Editing an antibody Fv against a Helicobacter FkbM protein

The target is a methyltransferase FkbM domain-containing protein from Helicobacter.

Target sequence, possibly a single domain: MKIDTDGFDFKVLRSARETLEMHKPCIYFEWDKFHLEAQNENVLSIFSFLGELGYEWAIIYDNFGNLLCTISTSDTQNLALLMKYTKISNCNIFYYDVLLFHSISDCEEYLRYKGV

Starting Fv, numbered sequentially along each chain: VH: QVQLTESGPGLVAPSQSLSITCTVSGFSLTGYSVHWVRQPPGKGLEWLVVIRSSGTTFYNSALKSRLSISKDNSKSQVFLKMNSLQTDDTAMYYCARGAAMDYWGQGTTLTVSS VL: DIELTQSPATLSVTPGDSVSLSCRASQSVEEVLHWYQQKSHESPRLLIKYASELESGIPSRFSGSGSGTDFTLSINSVETEDFGMYFCQQGFIPTWTFGGGTKLEIK

Backbone model:
Amino acid sequence: MKIDTDGFDFKVLRSARETLEMHKPCIYFEWDKFHLEAQNENVLSIFSFLGELGYEWAIIYDNFGNLLCTISTSDTQNLALLMKYTKISNCNIFYYDVLLFHSISDCEEYLRYKGV
Amino acid sequence: QVQLTESGPGLVAPSQSLSITCTVSGFSLTGYSVHWVRQPPGKGLEWLVVIRSSGTTFYNSALKSRLSISKDNSKSQVFLKMNSLQTDDTAMYYCARGAAMDYWGQGTTLTVSS
Amino acid sequence: DIELTQSPATLSVTPGDSVSLSCRASQSVEEVLHWYQQKSHESPRLLIKYASELESGIPSRFSGSGSGTDFTLSINSVETEDFGMYFCQQGFIPTWTFGGGTKLEIK
């Protein structure tokens, strides 16, 4: 099942570890440096948390709803580069939407459905 | 209670192989990564390898040709193998849980000596 | 590999003093830096994760700050139980690496 977090409350997501571990739902959240810092959240640590639970691949959408890329939750260098891109004041990309499946086959099926 | 326990041979001869086991309890290997870290006597910590809950692995680049890691989720065990041991592989060997290594075992000593 | 340089190598203090331990990375590790304490004959113990997040069960006199290449572990009013080794560790780029450690000892 989908857990809808928009970057305002990663603490709720972390507190649901046992539920995530048991049910392995599709996860969707807004990844926005400004809002995460306002909540005292580290911008990269959520990917470590989800990767620990077996969510290996993240599907990244830009803030216009376009599928931008897929990236491993362990690829901290490129995740950091994605967030760094949003820091440019005249950049049209200010945040991302992130979609994760626990099952690699579900992730691949989703991407095929989207024509990727 | 979260617990990690290392077990290994203690003493091995040079050129032999090390096999050590980390047995975990209080958590599932499908929800956490496990790292191996070593500490030579009187020295600092050296990271060796991680196996993620998914089975994905990363190795210390300097030791990669000599290391392998595997696990058995149903037995709650993580296995480290290191080949071609030398005397400078003498160290305390720890396993540790999670990306931030929040729980550590007590360690097992390996001595490589003739 | 990313080299982590800890300074000072040894820090001698009286209980009640406040101290800061430095960790400098050879290149940016963003915020993916963790701090550990190791007392004599014990396993390492996580204190701070992701530069500034205090681990559950760690006394609030410990705090962490920094990002990129420069990081600080602070201990406000050192207690006798705090003496030992302190290590930083980066988890940003494999190979993950530890600093050489700072020994905190009684003056």

All structures and binding outcomes here are computed, not measured.

The predicted verdict on the first candidate, VH R52→K and S53→G with VL I93→N, is much weaker binding than the starting design. Lysine keeps the hydrogen bond to target S74 but loses arginine's salt bridge to target E56. Glycine gives up serine's hydrogen bonds to the target backbone at E52 and G54, and asparagine loses isoleucine's packing against target Q77. Any of these losses could matter, and the start remains the running best.

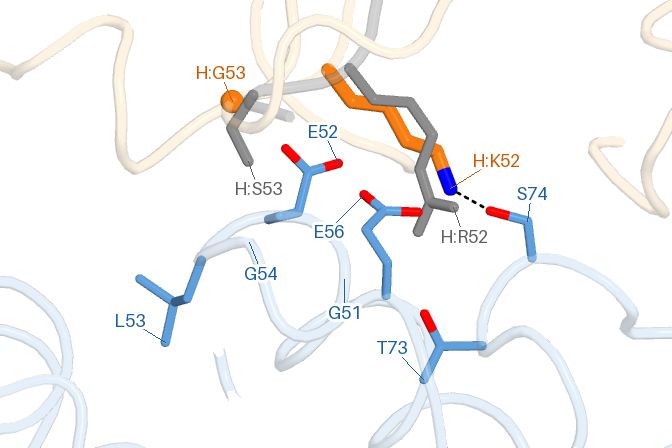
VH R52→K and S53→G near target E52, G54, E56 and S74, with old side chains gray, new ones orange and target residues blue. These views use one predicted model apiece and draw its polar contacts as dashes; the description keeps to bonds found in a majority of the models.

With VH S33→G and F58→L plus VL F92→V, binding drops sharply, per the model. Beforehand, VH S33 hydrogen-bonds to target E52, VH F58 rests on target S74, and VL F92 lies across target L44, T76, Q77 and A80. Smaller side chains plausibly cover less of this surface, but the candidate cannot be placed reliably, so its contacts are unknown.

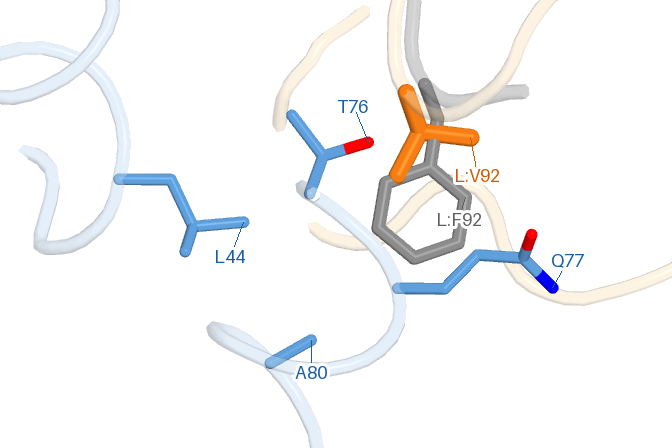
VL F92→V overlaid on the earlier pose, with target L44, T76, Q77 and A80.

Putting VH G31→S and A99→Y with VL E30→D and A51→I into the binding loops strongly disfavors predicted binding. The serine adds a hydrogen bond to target E21, and the tyrosine settles against target S48. However, VL D30, a carbon shorter than glutamate, loses the salt bridge to target K84 and only grazes target L44 and A80. VL position 51 has no lasting contact either way. New contacts evidently do not guarantee a better design.

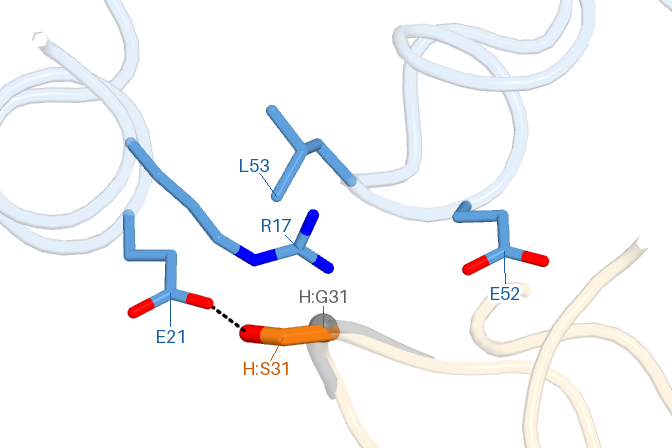
VH G31→S beside target R17 and E21.

Binding is evaluated for VH S33→A, R52→Y and A99→D with VL G91→E, which are predicted to hurt it badly. No dependable pose emerges. The edits remove the hydroxyl that bonds to target E52 and the positive charge that pairs with target E56, and put an acid at VH 99, previously near target E52. That chemistry probably suits this acidic patch poorly.

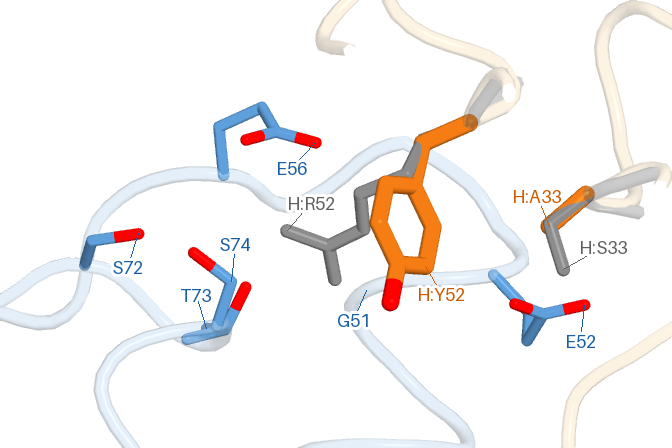
VH R52→Y and S33→A overlaid on the earlier pose, with target E52, E56 and S74.

As for VL E30→F, Y50→H, F92→Q and I93→T, the Fv is expected to bind far worse. The original residues supply the salt bridge to target K84, a hydrogen bond to target S48, and packing around target N42, L44 and Q77. Replacing so much of the VL surface may remove its foothold, though the new pose is too uncertain to tell.

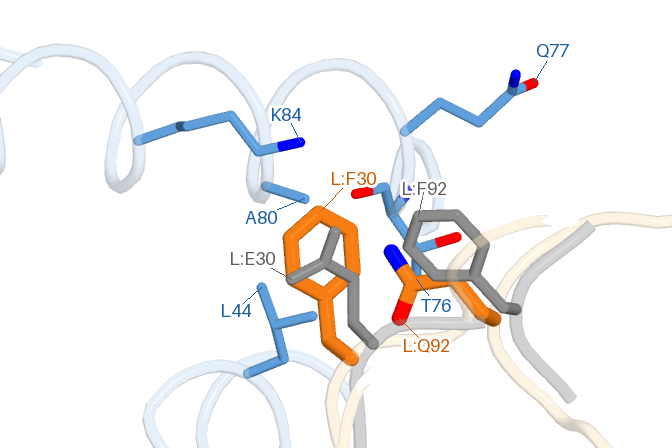
VL F92→Q and E30→F overlaid on the earlier pose, with target L44, Q77, A80 and K84.

The computed verdict on VH S53→G with VL E31→G and E53→Q is improved binding. VL Q53 hydrogen-bonds to the backbone of target N40, where glutamate had no stable contact. Both glycines make little contact themselves, but VL E30 gains a backbone hydrogen bond to target N42 and VL V32 now meets target L44. Trimming VL 31 may let that loop sit closer, helping offset the lost hydrogen bonds from VH R52 to target S74 and VL Y50 to target S48. All three edits carry forward as the running best.

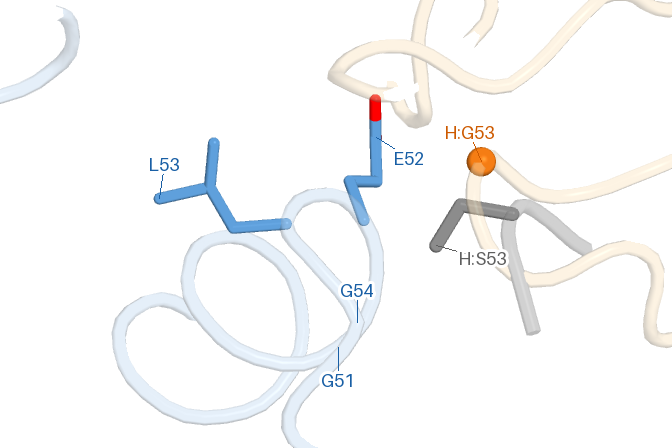
VH S53→G beside target G51 through G54.

Add VH S54→G and VL G91→E, and modelled binding rises. Glycine surrenders serine's hydrogen bond and packing with target E56, while VL 91 makes no steady contact before or after. The gains lie elsewhere: VH S28 and T30 now hydrogen-bond to target E21, although VH Y32 loses its bond to target R17. The edited residues' own contacts do not explain the improvement, which may reflect loops resettling. Both edits join the running best.

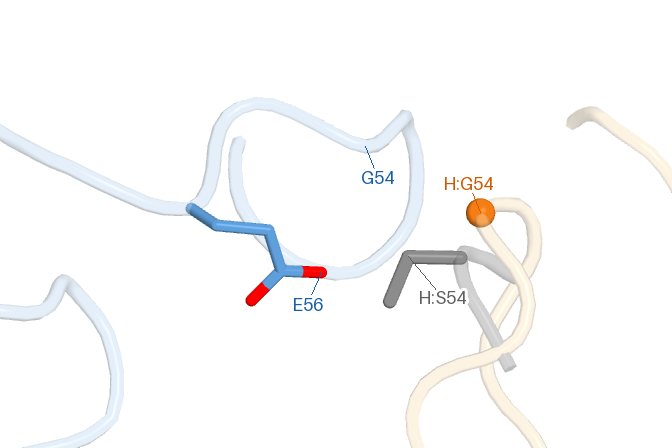
VH S54→G beside target G54 and E56.

Within the binding loops, VH T56→N and F58→N with VL Q53→H disfavor predicted binding. VH N56 preserves threonine's contacts with target E56, and VL H53 keeps the bond to target N40 while adding packing. VH N58, however, loses the phenylalanine's contact with target S74. The missing ring is a likely cost, though VH R52 also loses a hydrogen bond to the backbone of target G51.

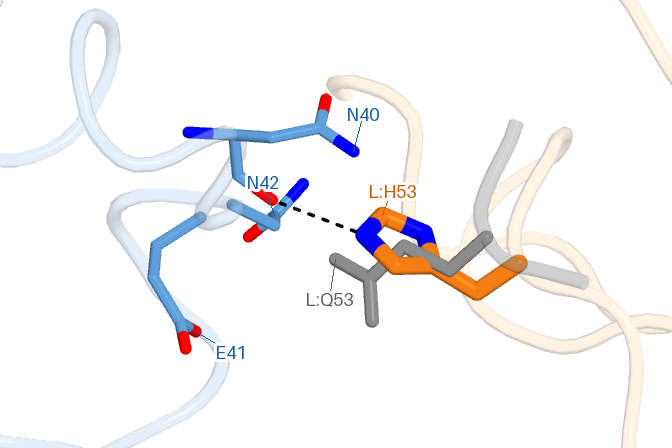
VL Q53→H beside target N40, E41 and N42.

The model evaluates VH Y32→Q, G53→N and A99→H with VL F92→H, which hurt predicted binding severely. In the running best, VH Y32 leans on target R17, VH G53 and A99 bond to target E52 through their backbones, and VL F92 covers the patch around target L44. Larger residues might crowd target E52, and histidine is a more polar cover for that patch, but there is no trustworthy pose to check.

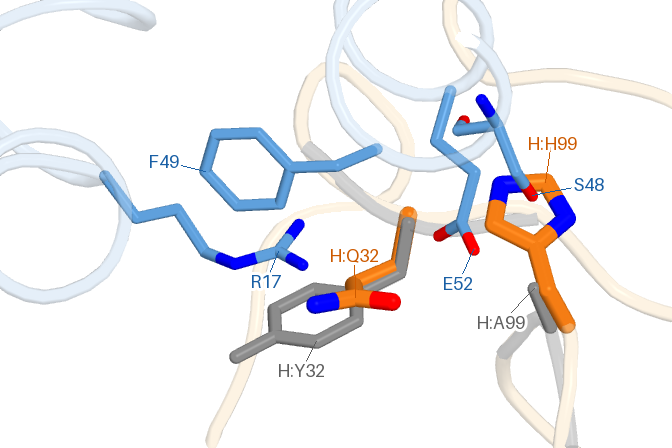
VH A99→H and Y32→Q overlaid on the earlier pose, with target R17, S48 and E52.

As for VH G53→N with VL F92→L, the candidate ends up binding far worse in the prediction. Its placement is again uncertain. Asparagine may disturb glycine's backbone-to-backbone bond with target E52, while leucine, though hydrophobic, lacks the flat ring that spans target L44, T76, Q77 and A80. Either edit could be responsible.

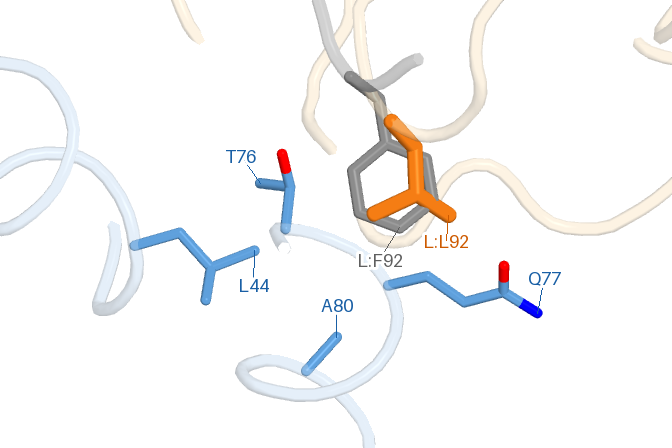
VL F92→L beside target L44, T76, Q77 and A80.

The verdict on VH T56→E with VL S52→P, F92→N and I93→L is greatly worsened predicted binding. At VH 56, a hydrogen bond to target E56 gives way to a like charge beside it, and the VH R52 salt bridge disappears too. VL N92 only brushes target T76 and Q77, VL 93 moves from target Q77 to S74, and proline loses a faint contact with target N40. Repulsion and lost aromatic packing are both plausible causes.

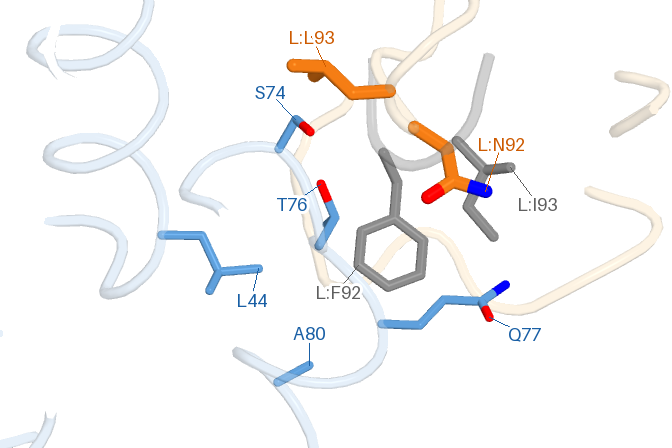
VL F92→N and I93→L near target L44, S74, T76 and Q77.

With VH T30→L and VL E30→Y, binding holds about steady, per the model. Leucine loses threonine's hydrogen bond to target E21, and VH S28 and G31 lose theirs, while VH Y32 regains its bond to target R17. VL Y30 retains contact with target N42 and A80 but cannot form the salt bridge to target K84. The lost contacts therefore seem dispensable or compensated. The running best is unchanged.

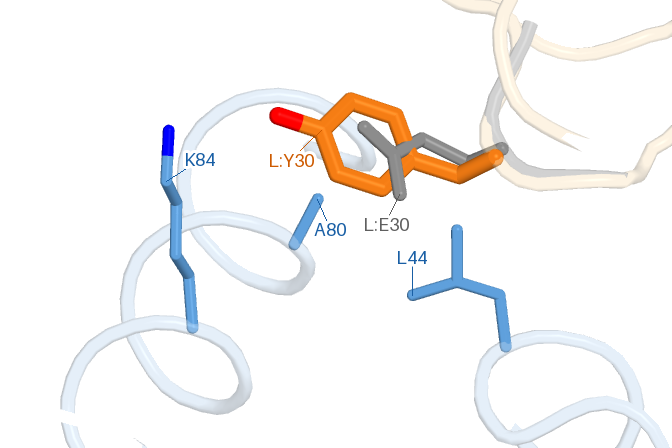
VL E30→Y beside target L44, A80 and K84.

VH G31→E and Y32→L, within the first VH binding loop, disfavor computed binding. Leucine still rests on target R17, and glutamate keeps the backbone bond to it. But the new carboxylate sits close to target E21, which loses its hydrogen bonds from VH 31 and S28. Repulsion between the acids is a reasonable reading, although the loss of tyrosine may contribute.

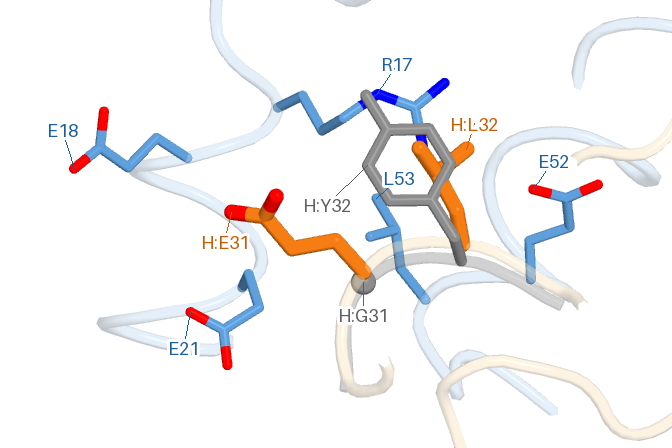
VH G31→E and Y32→L near target R17, E21 and E52.

Binding is evaluated for VH G31→H and R52→T with VL F92→H, which are expected to hurt it greatly. Threonine lacks the reach and charge with which arginine engages target G51 and E56. The histidines add bulk where the VH backbone approaches target R17 and E21, and polarity where VL F92 meets target L44. Without a reliable pose, these remain suspected causes.

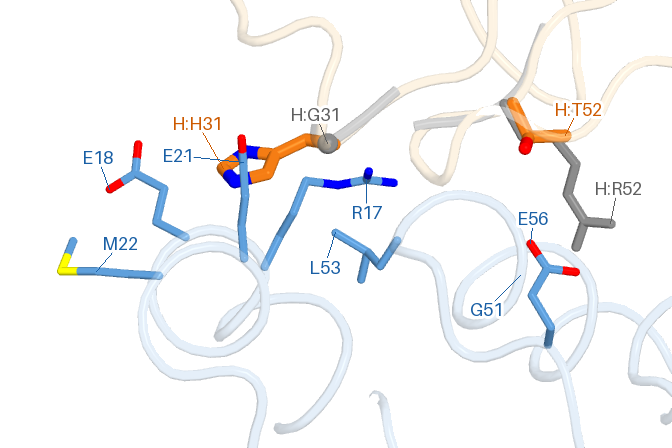
VH R52→T and G31→H overlaid on the earlier pose, with target R17, E21, G51 and E56.

As for VH G31→S and G98→L with VL Y50→M, predicted binding ends up far worse. The Fv shifts: VH 31 leaves target R17 and E21 for target G54 and H102, and VH S28 and T30 lose target E21. Leucine presses on target G51 and E52 where glycine hardly made contact, and methionine meets target L44 and S48 instead of N42 and S45. Extra bulk at VH 98 may push the Fv out of position.

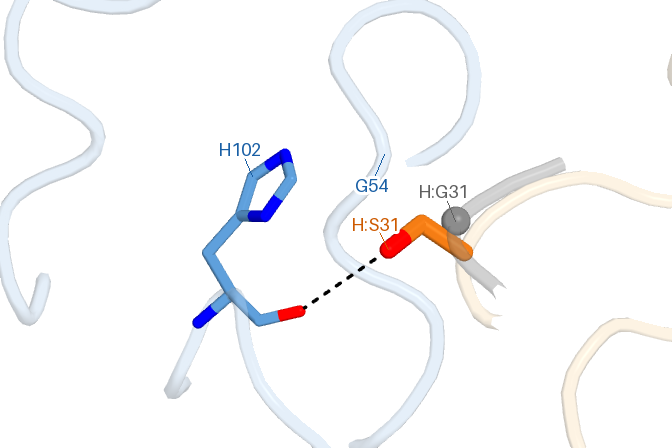
VH G31→S with target G54 and H102, the earlier binder overlaid on the new pose.

The modelled verdict on VH G31→E and Y32→T with VL V32→N and I93→H is much weaker binding. The new contacts cannot be read with confidence. Glutamate may again repel target E21, while the other edits replace side chains that pack against target R17, L44 and Q77 with smaller or more polar ones.

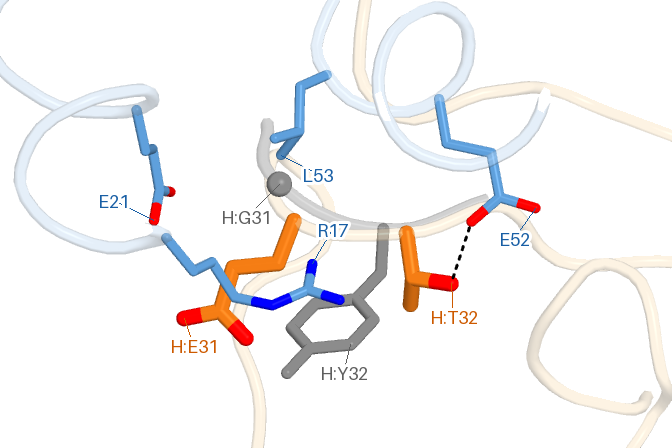
VH G31→E and Y32→T near target R17 and E21.

Try VH R52→K and A99→T with VL S52→H and W96→Y, and binding rises, per the model. Lysine trades arginine's contacts with target G51 and E56 for a hydrogen bond to target S74. Threonine keeps alanine's backbone bond to target E52 and adds packing against target S48 and E52. VH Y32 also gains contact with target E52 and a hydrogen bond to target R17. VL 52 still only skims target N40, and VL 96 has no steady contact. A snugger fit around target E52 may explain the gain, and all four edits carry forward.

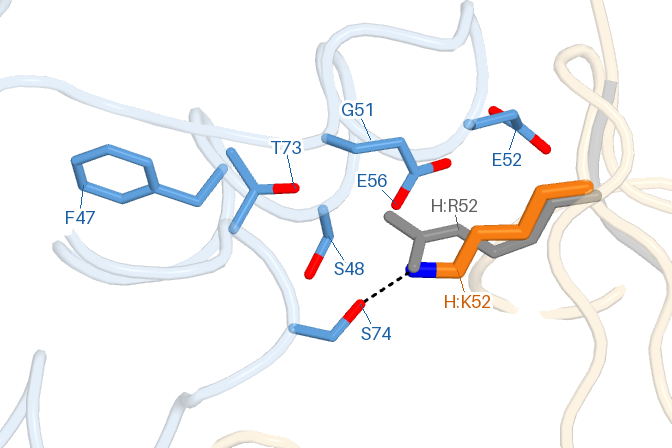
VH R52→K near target G51, E52, E56 and S74.

That candidate is the overall best, with a confidently modelled interface and far better predicted binding than the start. It carries VH R52→K, S53→G, S54→G and A99→T, and VL E31→G, S52→H, E53→Q, G91→E and W96→Y.

Final Fv: VH: QVQLTESGPGLVAPSQSLSITCTVSGFSLTGYSVHWVRQPPGKGLEWLVVIKGGGTTFYNSALKSRLSISKDNSKSQVFLKMNSLQTDDTAMYYCARGTAMDYWGQGTTLTVSS VL: DIELTQSPATLSVTPGDSVSLSCRASQSVEGVLHWYQQKSHESPRLLIKYAHQLESGIPSRFSGSGSGTDFTLSINSVETEDFGMYFCQQEFIPTYTFGGGTKLEIK

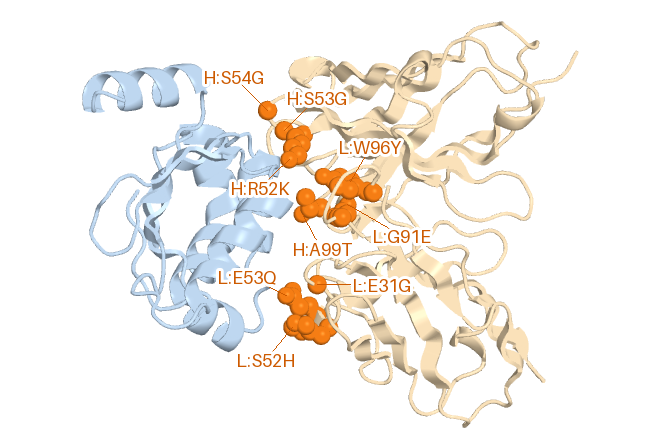
The whole final complex, with the target pale blue, the binder pale orange and side chains that differ from the start as orange spheres.

Since every candidate combines edits, what this target wants at each position is an inference. On VL, the predictions favor phenylalanine at 92, spread over target L44, T76, Q77 and A80; every candidate replacing it fares far worse. They also favor hydrophobic VL V32 and I93 against target L44 and Q77, aromatic VL Y50 against target N42 and S45, and a neutral hydrogen-bonding side chain at VL 53 for the backbone of target N40.

On VH, the predictions favor glycine at 31 and tyrosine at 32 beside target R17 and E21, with compact S33, G53 and T99 offering backbone hydrogen bonds to target E52. Neutral, polar VH T56 suits target E56, while a long basic residue at VH 52 and the ring of VH F58 suit the area around target S74. Neither salt bridge, to target E56 or K84, appears essential. The predictions argue against acids at VH 31, 56 or 99, which face target glutamates, against bulk at VH 31 or 98, and against giving up the aromatic ring of VL F92.